The target was a type II toxin-antitoxin system mRNA interferase toxin of the RelE/StbE family, from the DPANN group.

Target sequence: MYSFTTRSKKAEKQFYEVIKQRKGIKEKLQELQKDPHKKLDAHKLKGKLAGKWSCYLGGDIRLVYEIDNEKKEIIVCAAGSHKQSYT

Starting nanobody, numbered sequentially along the chain: QVQLQESGGGLVQAGGSLRLSCAASGYTSSIDEMAWYRQAPGKEREFVAAIESGGSTEYADSVKGRFTISRDNAKNTVYLQMNSLKPEDTAVYYCAADSRSGSVFNFYWGQGTQVTVSS

The predicted pose of the binder on its target:
Amino acid sequence: MYSFTTRSKKAEKQFYEVIKQRKGIKEKLQELQKDPHKKLDAHKLKGKLAGKWSCYLGGDIRLVYEIDNEKKEIIVCAAGSHKQSYT
Amino acid sequence: QVQLQESGGGLVQAGGSLRLSCAASGYTSSIDEMAWYRQAPGKEREFVAAIESGGSTEYADSVKGRFTISRDNAKNTVYLQMNSLKPEDTAVYYCAADSRSGSVFNFYWGQGTQVTVSS
């Protein structure tokens, strides 16, 4: 299984806030940990976000992340509703 | 790694009580929050109650006043006291733990324990 990690305090705060919503988020995150390339409609981003992935956590909540297959890590870059964070 | 083992499930009549336990083992010093979720057949897993290492609690509206979550930090065990049980409480109850070590987050689930409330 993959672990989640962050590289910035902004991403960490966003991720924690999403986790606390309680709307089945932790269950969906566990699915992503099994396969971050396919679960939750995961797809690669393009343009200035090339190299990053996006998936849906339910409702209008999205997760933007990178995948480190060697360390088995999902590196969370942004999390939240709408397009509040595109870094 | 963290392992979670639930116990205490079973069959009970409406109006009755059950007490669930969930023991955590392994790298338990990283555990921040422990929680109970439940899943009825054909439904999504839903939040029931959570307790942080500092003792702060949260409950779903559907269980407030009937269920009480508590925690023994020395034993890394969380409990769910379920009173005034209703048939609608019938579900598999899952223990969950959030771990955090530096910037690394992990989410652990137990195998679940069945609670069946007959009318």

All structures and binding outcomes here were computed rather than measured.

In trial 1, the complex bearing E52Q+F107R was predicted to be far looser than with the template, the best design so far. Binder E52 in CDR2 had formed a salt bridge with target K20, while F107 in CDR3 lay against target F4, F15, I19, K26 and L29. The variant could not be placed reliably. Arginine probably suited that largely hydrophobic patch poorly, though the edits were not separated.

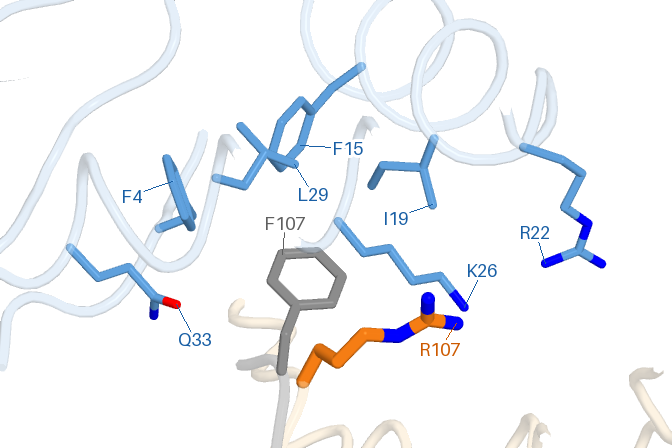
F107R overlaid on the earlier pose near target F4, F15, I19 and L29, with the old side chain gray, the new one orange and target residues blue. In every panel, a dashed line is a polar contact in that particular model; some don't hold up in repeat predictions, and the text doesn't count them.

Predicted affinity following R100N+F107L in trial 2 turned out far lower. Binder R100, also in CDR3, had paired with target E12. No dependable pose emerged, and either the lost charge or leucine's smaller packing surface could have been responsible.

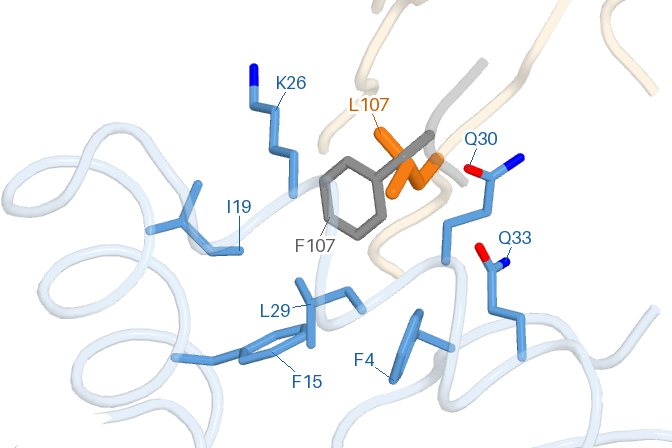
F107L among target F4, F15, I19, K26 and L29.

As for E33D+N106L in trial 3, the binder ended up with far worse predicted binding. Its CDR1 residue E33 had formed salt bridges with target K20, R22 and K26, and its CDR3 residue N106 had hydrogen-bonded to target S3. Aspartate has less reach and leucine's side chain cannot hydrogen-bond, but the uncertain pose left the cause open.

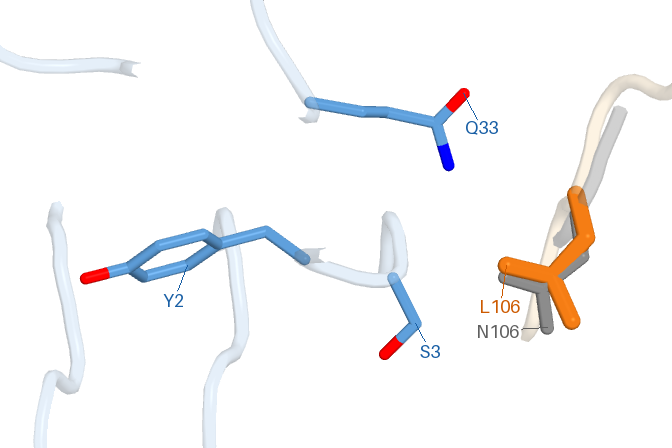
N106L beside target Y2, S3 and Q33.

In trial 4, the R100G variant was predicted to bind far more weakly than the template. Its placement was unresolved. Glycine removed the side chain that paired with target E12 and may also have loosened CDR3.

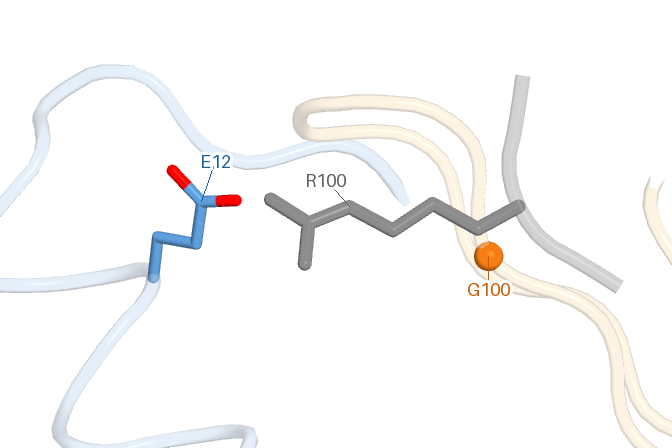
R100G and target E12.

With S103N+F105W in trial 5, predicted binding improved. In CDR3, residue 103 traded hydrogen bonds to target T5 for bonding to the backbone of target T6. Binder W105 kept the backbone pairing with target F4, while its packing shifted from target E12 and F15 to F4, F15 and I19. The larger ring plausibly covered the hydrophobic patch better. Both edits entered the template.

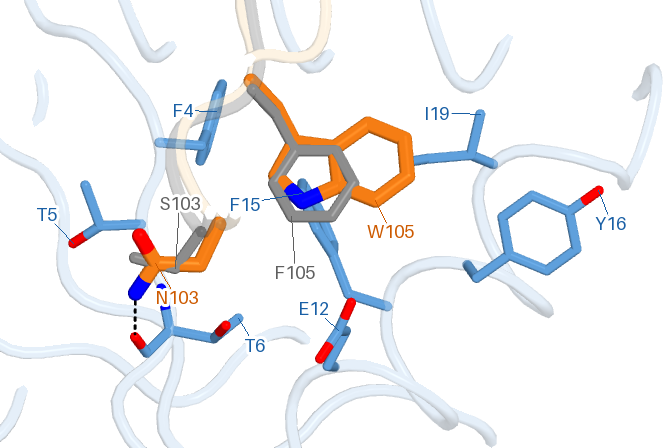
S103N+F105W with target F4, T5, T6, F15 and I19.

The computed binding call for F107Y in trial 6 was a large loss. Tyrosine only added a hydroxyl, yet the variant had no convincing pose. The pocket lined by target F4, F15, I19 and L29 may have lacked room or a hydrogen-bond partner at the ring's tip.

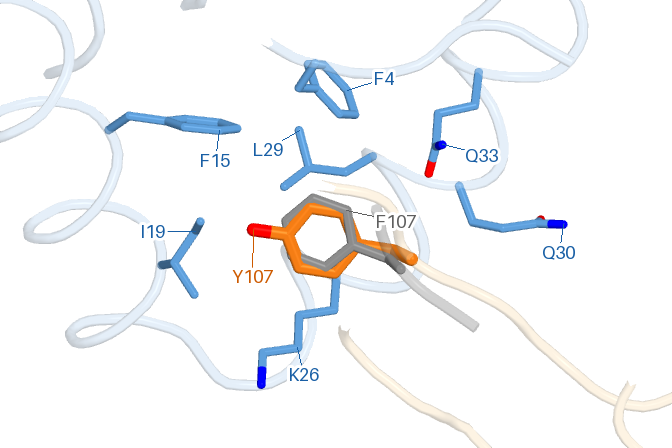
F107Y among target F4, F15, I19 and L29.

In trial 7, the complex bearing F107Q was predicted to be tighter than with the template. Glutamine gave up much of the ring's packing but stayed against target K26, hydrogen-bonding to its backbone and to target Q33. Binder W105 now reached target L29, and binder R100 gained packing and hydrogen bonding with target Y16. Salt bridges were lost from binder E33 and E52 to target K20, and from binder R45 to target E27. With W105 covering the patch, a flexible, neutral amide apparently suited its polar rim. The edit was carried forward.

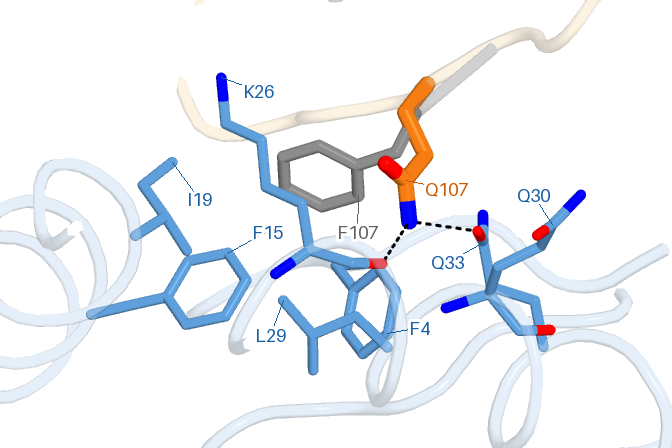
F107Q with target K26, L29, Q30 and Q33.

Predicted affinity following E52F in trial 8 turned out about the same. Binder E52 no longer had a steady partner, and phenylalanine only grazed target R22. Binder framework residue Y37 gained a hydrogen bond to that arginine without evident benefit, and the template kept E52.

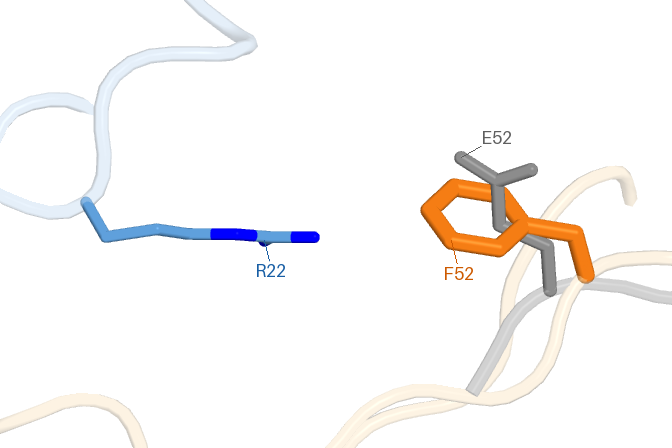
E52F and target R22.

As for W105F in trial 9, the binder ended up far worse in predicted binding. Phenylalanine kept the backbone pairing with target F4 and still touched target F4, F15, Y16 and I19, but no longer reached K26 or L29. Binder Q107 also lost its bond to target Q33, and binder W109 its contact with target E27, although binder Y37 gained packing against target K26. This reversion suggested that tryptophan's breadth mattered, at least once position 107 had no ring.

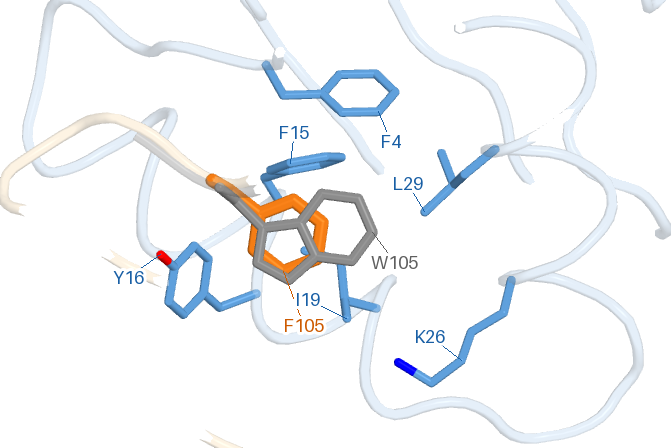
W105F among target F4, F15, Y16, I19, K26 and L29.

In trial 10, the E33F+A50Q+N103K+V104M variant was predicted to bind far more weakly than the template. Binder E33 had paired with target R22 and K26, while binder A50 brushed R22. Binder N103 and V104 had met target T6 and T5, respectively. Removing an acid from beside basic residues was a plausible cost, but with no reliable pose, no edit could be singled out.

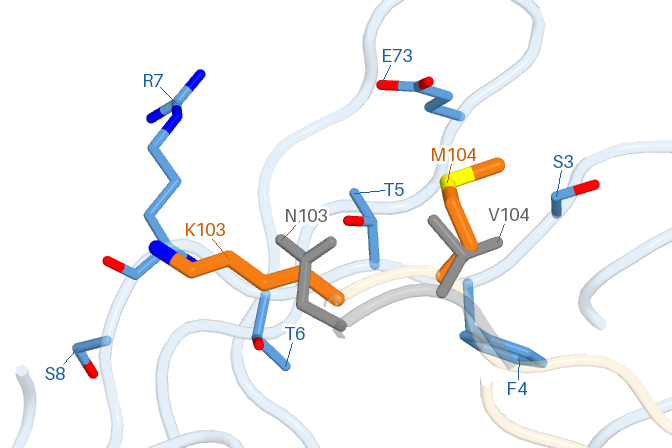
N103K+V104M along target S3 to S8.

With E33D alone in trial 11, predicted binding weakened. The salt bridges to target R22 and K26 disappeared, and aspartate made no lasting contact. Since the charge was unchanged, glutamate's extra methylene probably supplied the necessary reach.

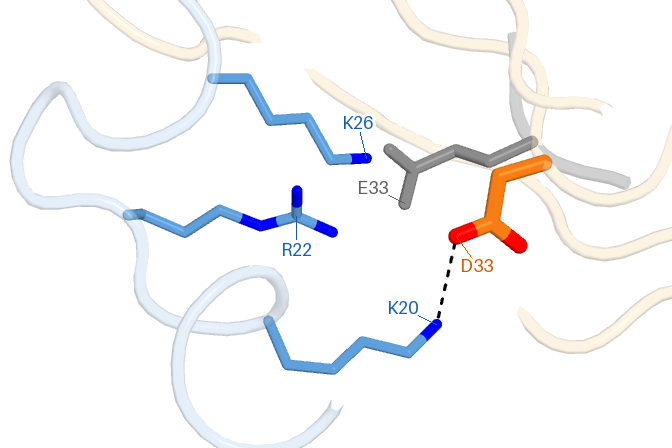
E33D near target K20, R22 and K26.

The computed call for N103Q+N106E in trial 12 was a large loss. Binder N103 had bonded to the backbone of target T6, and binder N106 had rested against target S3. Longer side chains, one newly charged, may have disturbed the fit along this stretch, but the pose was too uncertain to tell.

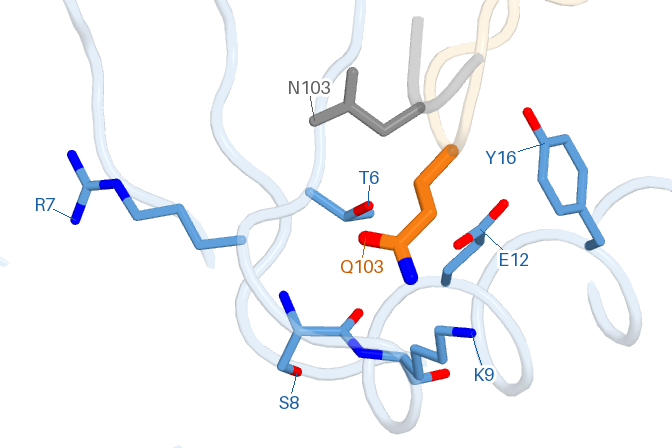
N103Q overlaid on the earlier pose near target T6, R7, S8 and K9.

In trial 13, the complex bearing R100V was predicted to be far looser than with the template. Binder R100 had been pairing with target E12 while packing against and hydrogen-bonding to target Y16. Short, nonpolar valine could replace neither polar interaction, which may explain why no clear pose emerged.

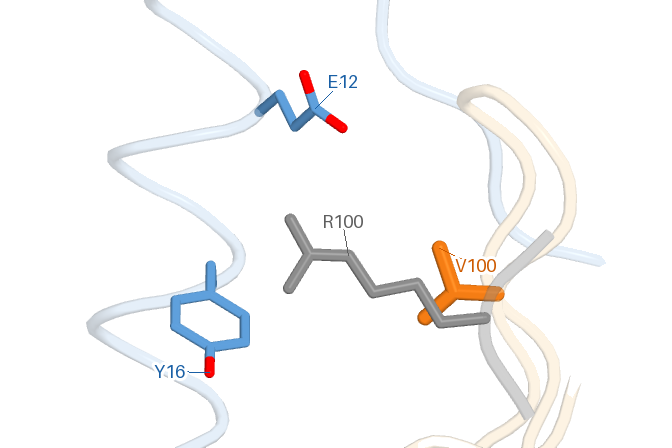
R100V with target E12 and Y16.

Predicted affinity following R100E in trial 14 turned out far lower. The variant had no trustworthy pose, but in the template's arrangement the new acid would have faced target E12, probably turning attraction into repulsion.

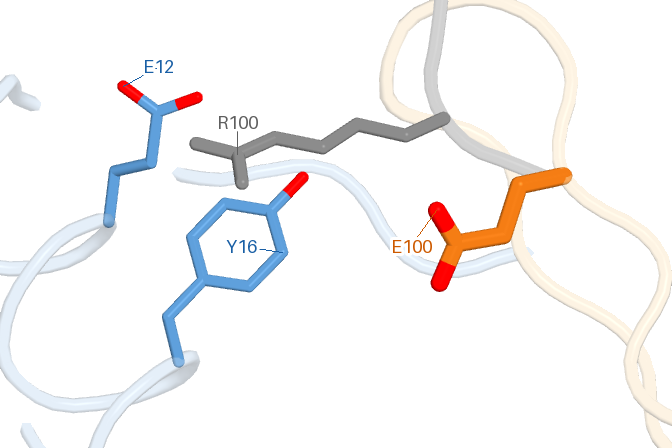
R100E with target E12 and Y16.

As for E33F+D98N in trial 15, the binder ended up with far worse predicted binding. Its E33 and CDR3 residue D98 had both formed salt bridges with target K26, and E33 also with target R22. The pose was unresolved, and removing both charges presumably left this basic patch poorly complemented.

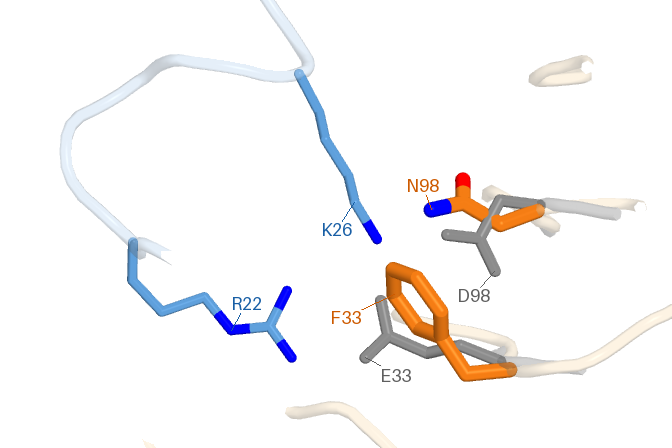
E33F+D98N overlaid on the earlier pose near target R22 and K26.

In trial 16, the R100Y variant was predicted to bind far more weakly than the template. Tyrosine could in principle pack against target Y16, but it offered no charge for target E12, and the variant found no dependable placement. Bulk apparently could not substitute for arginine.

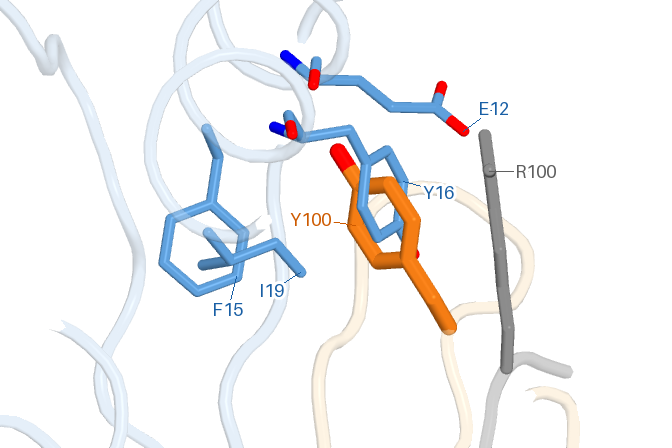
R100Y overlaid on the earlier pose near target E12, F15, Y16 and I19.

With E58S+D98K+R100N+N103T in trial 17, predicted binding weakened sharply. Binder E58 (CDR2), D98 and R100 had formed salt bridges with target R22, K26 and E12, respectively, and binder N103 had bonded to the backbone of target T6. Removing or reversing those charges probably hurt, but no reliable pose showed which edit mattered most.

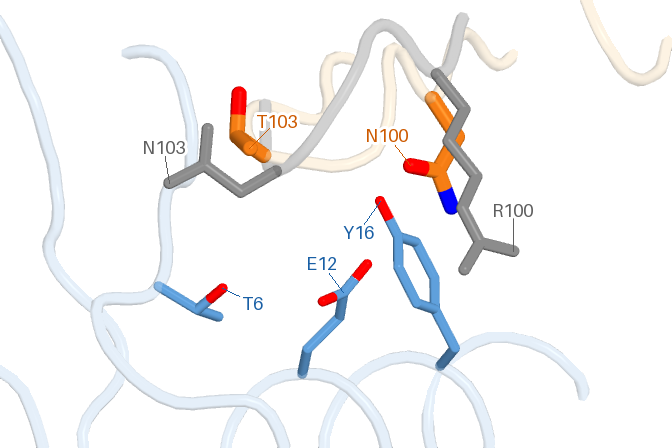
R100N+N103T overlaid on the earlier pose near target T6, E12 and Y16.

The computed binding call for D32E+E52F+S101R+V104T in trial 18 was a gain. Binder positions 32 and 101 had no steady target contact before or after. Binder F52 only grazed target R22, and binder T104 lay against target T5 as valine had. Elsewhere, binder Y37 gained a hydrogen bond to target R22, and binder D98 gained packing against target K26. E52F alone had brought that same hydrogen bond without benefit, so the contacts did not clearly explain the result. All four edits entered the template.

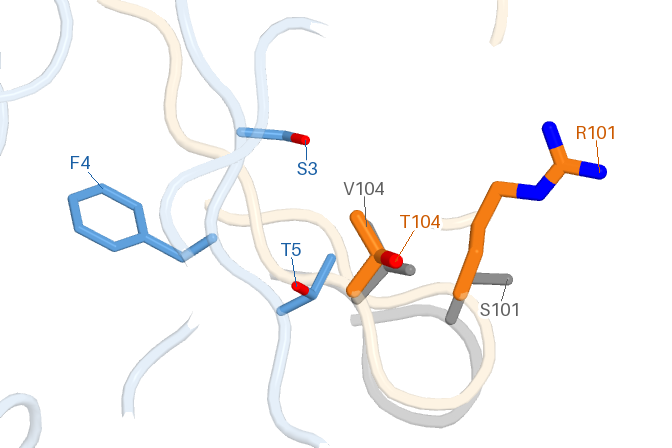
S101R+V104T with target S3, F4 and T5.

This was the best design overall, carrying D32E+E52F+S101R+S103N+V104T+F105W+F107Q. It was predicted to bind far better than the start, with moderate confidence in the modelled interface.

Final sequence: QVQLQESGGGLVQAGGSLRLSCAASGYTSSIEEMAWYRQAPGKEREFVAAIFSGGSTEYADSVKGRFTISRDNAKNTVYLQMNSLKPEDTAVYYCAADSRRGNTWNQYWGQGTQVTVSS

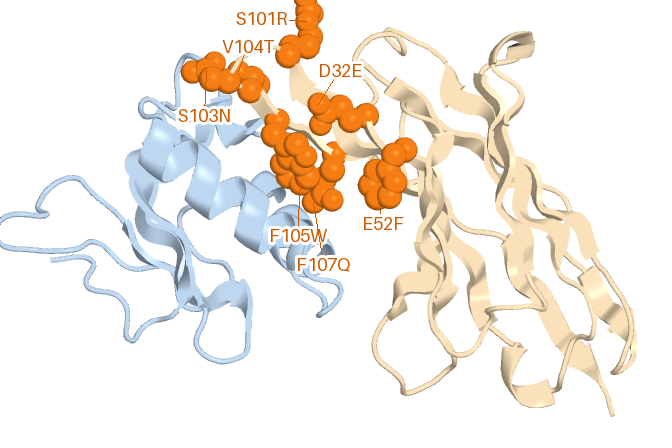
The whole final complex, with the target pale blue, the binder pale orange and side chains that differ from the start as orange spheres.

The predictions favored a CDR3 lying along target S3 to T6, with tryptophan at binder position 105 spanning target F4, F15, Y16, I19, K26 and L29. Alongside that tryptophan, they preferred glutamine at 107, bonding to target Q33 and the K26 backbone. They also favored arginine at binder position 100 for target E12 and Y16, and glutamate at 33 for target R22 and K26. Binder E58 and D98 added acids at that basic patch, and binder N103 and N106 supplied small polar side chains, though none was edited alone. The unedited framework residues Y37, R45, F47 and W109 completed the interface around target R22, K26, E27 and Q30. The predictions argued against replacing binder R100, shortening E33, shrinking W105 or putting tyrosine at 107, and, less directly, against stripping acids from around target R22 and K26.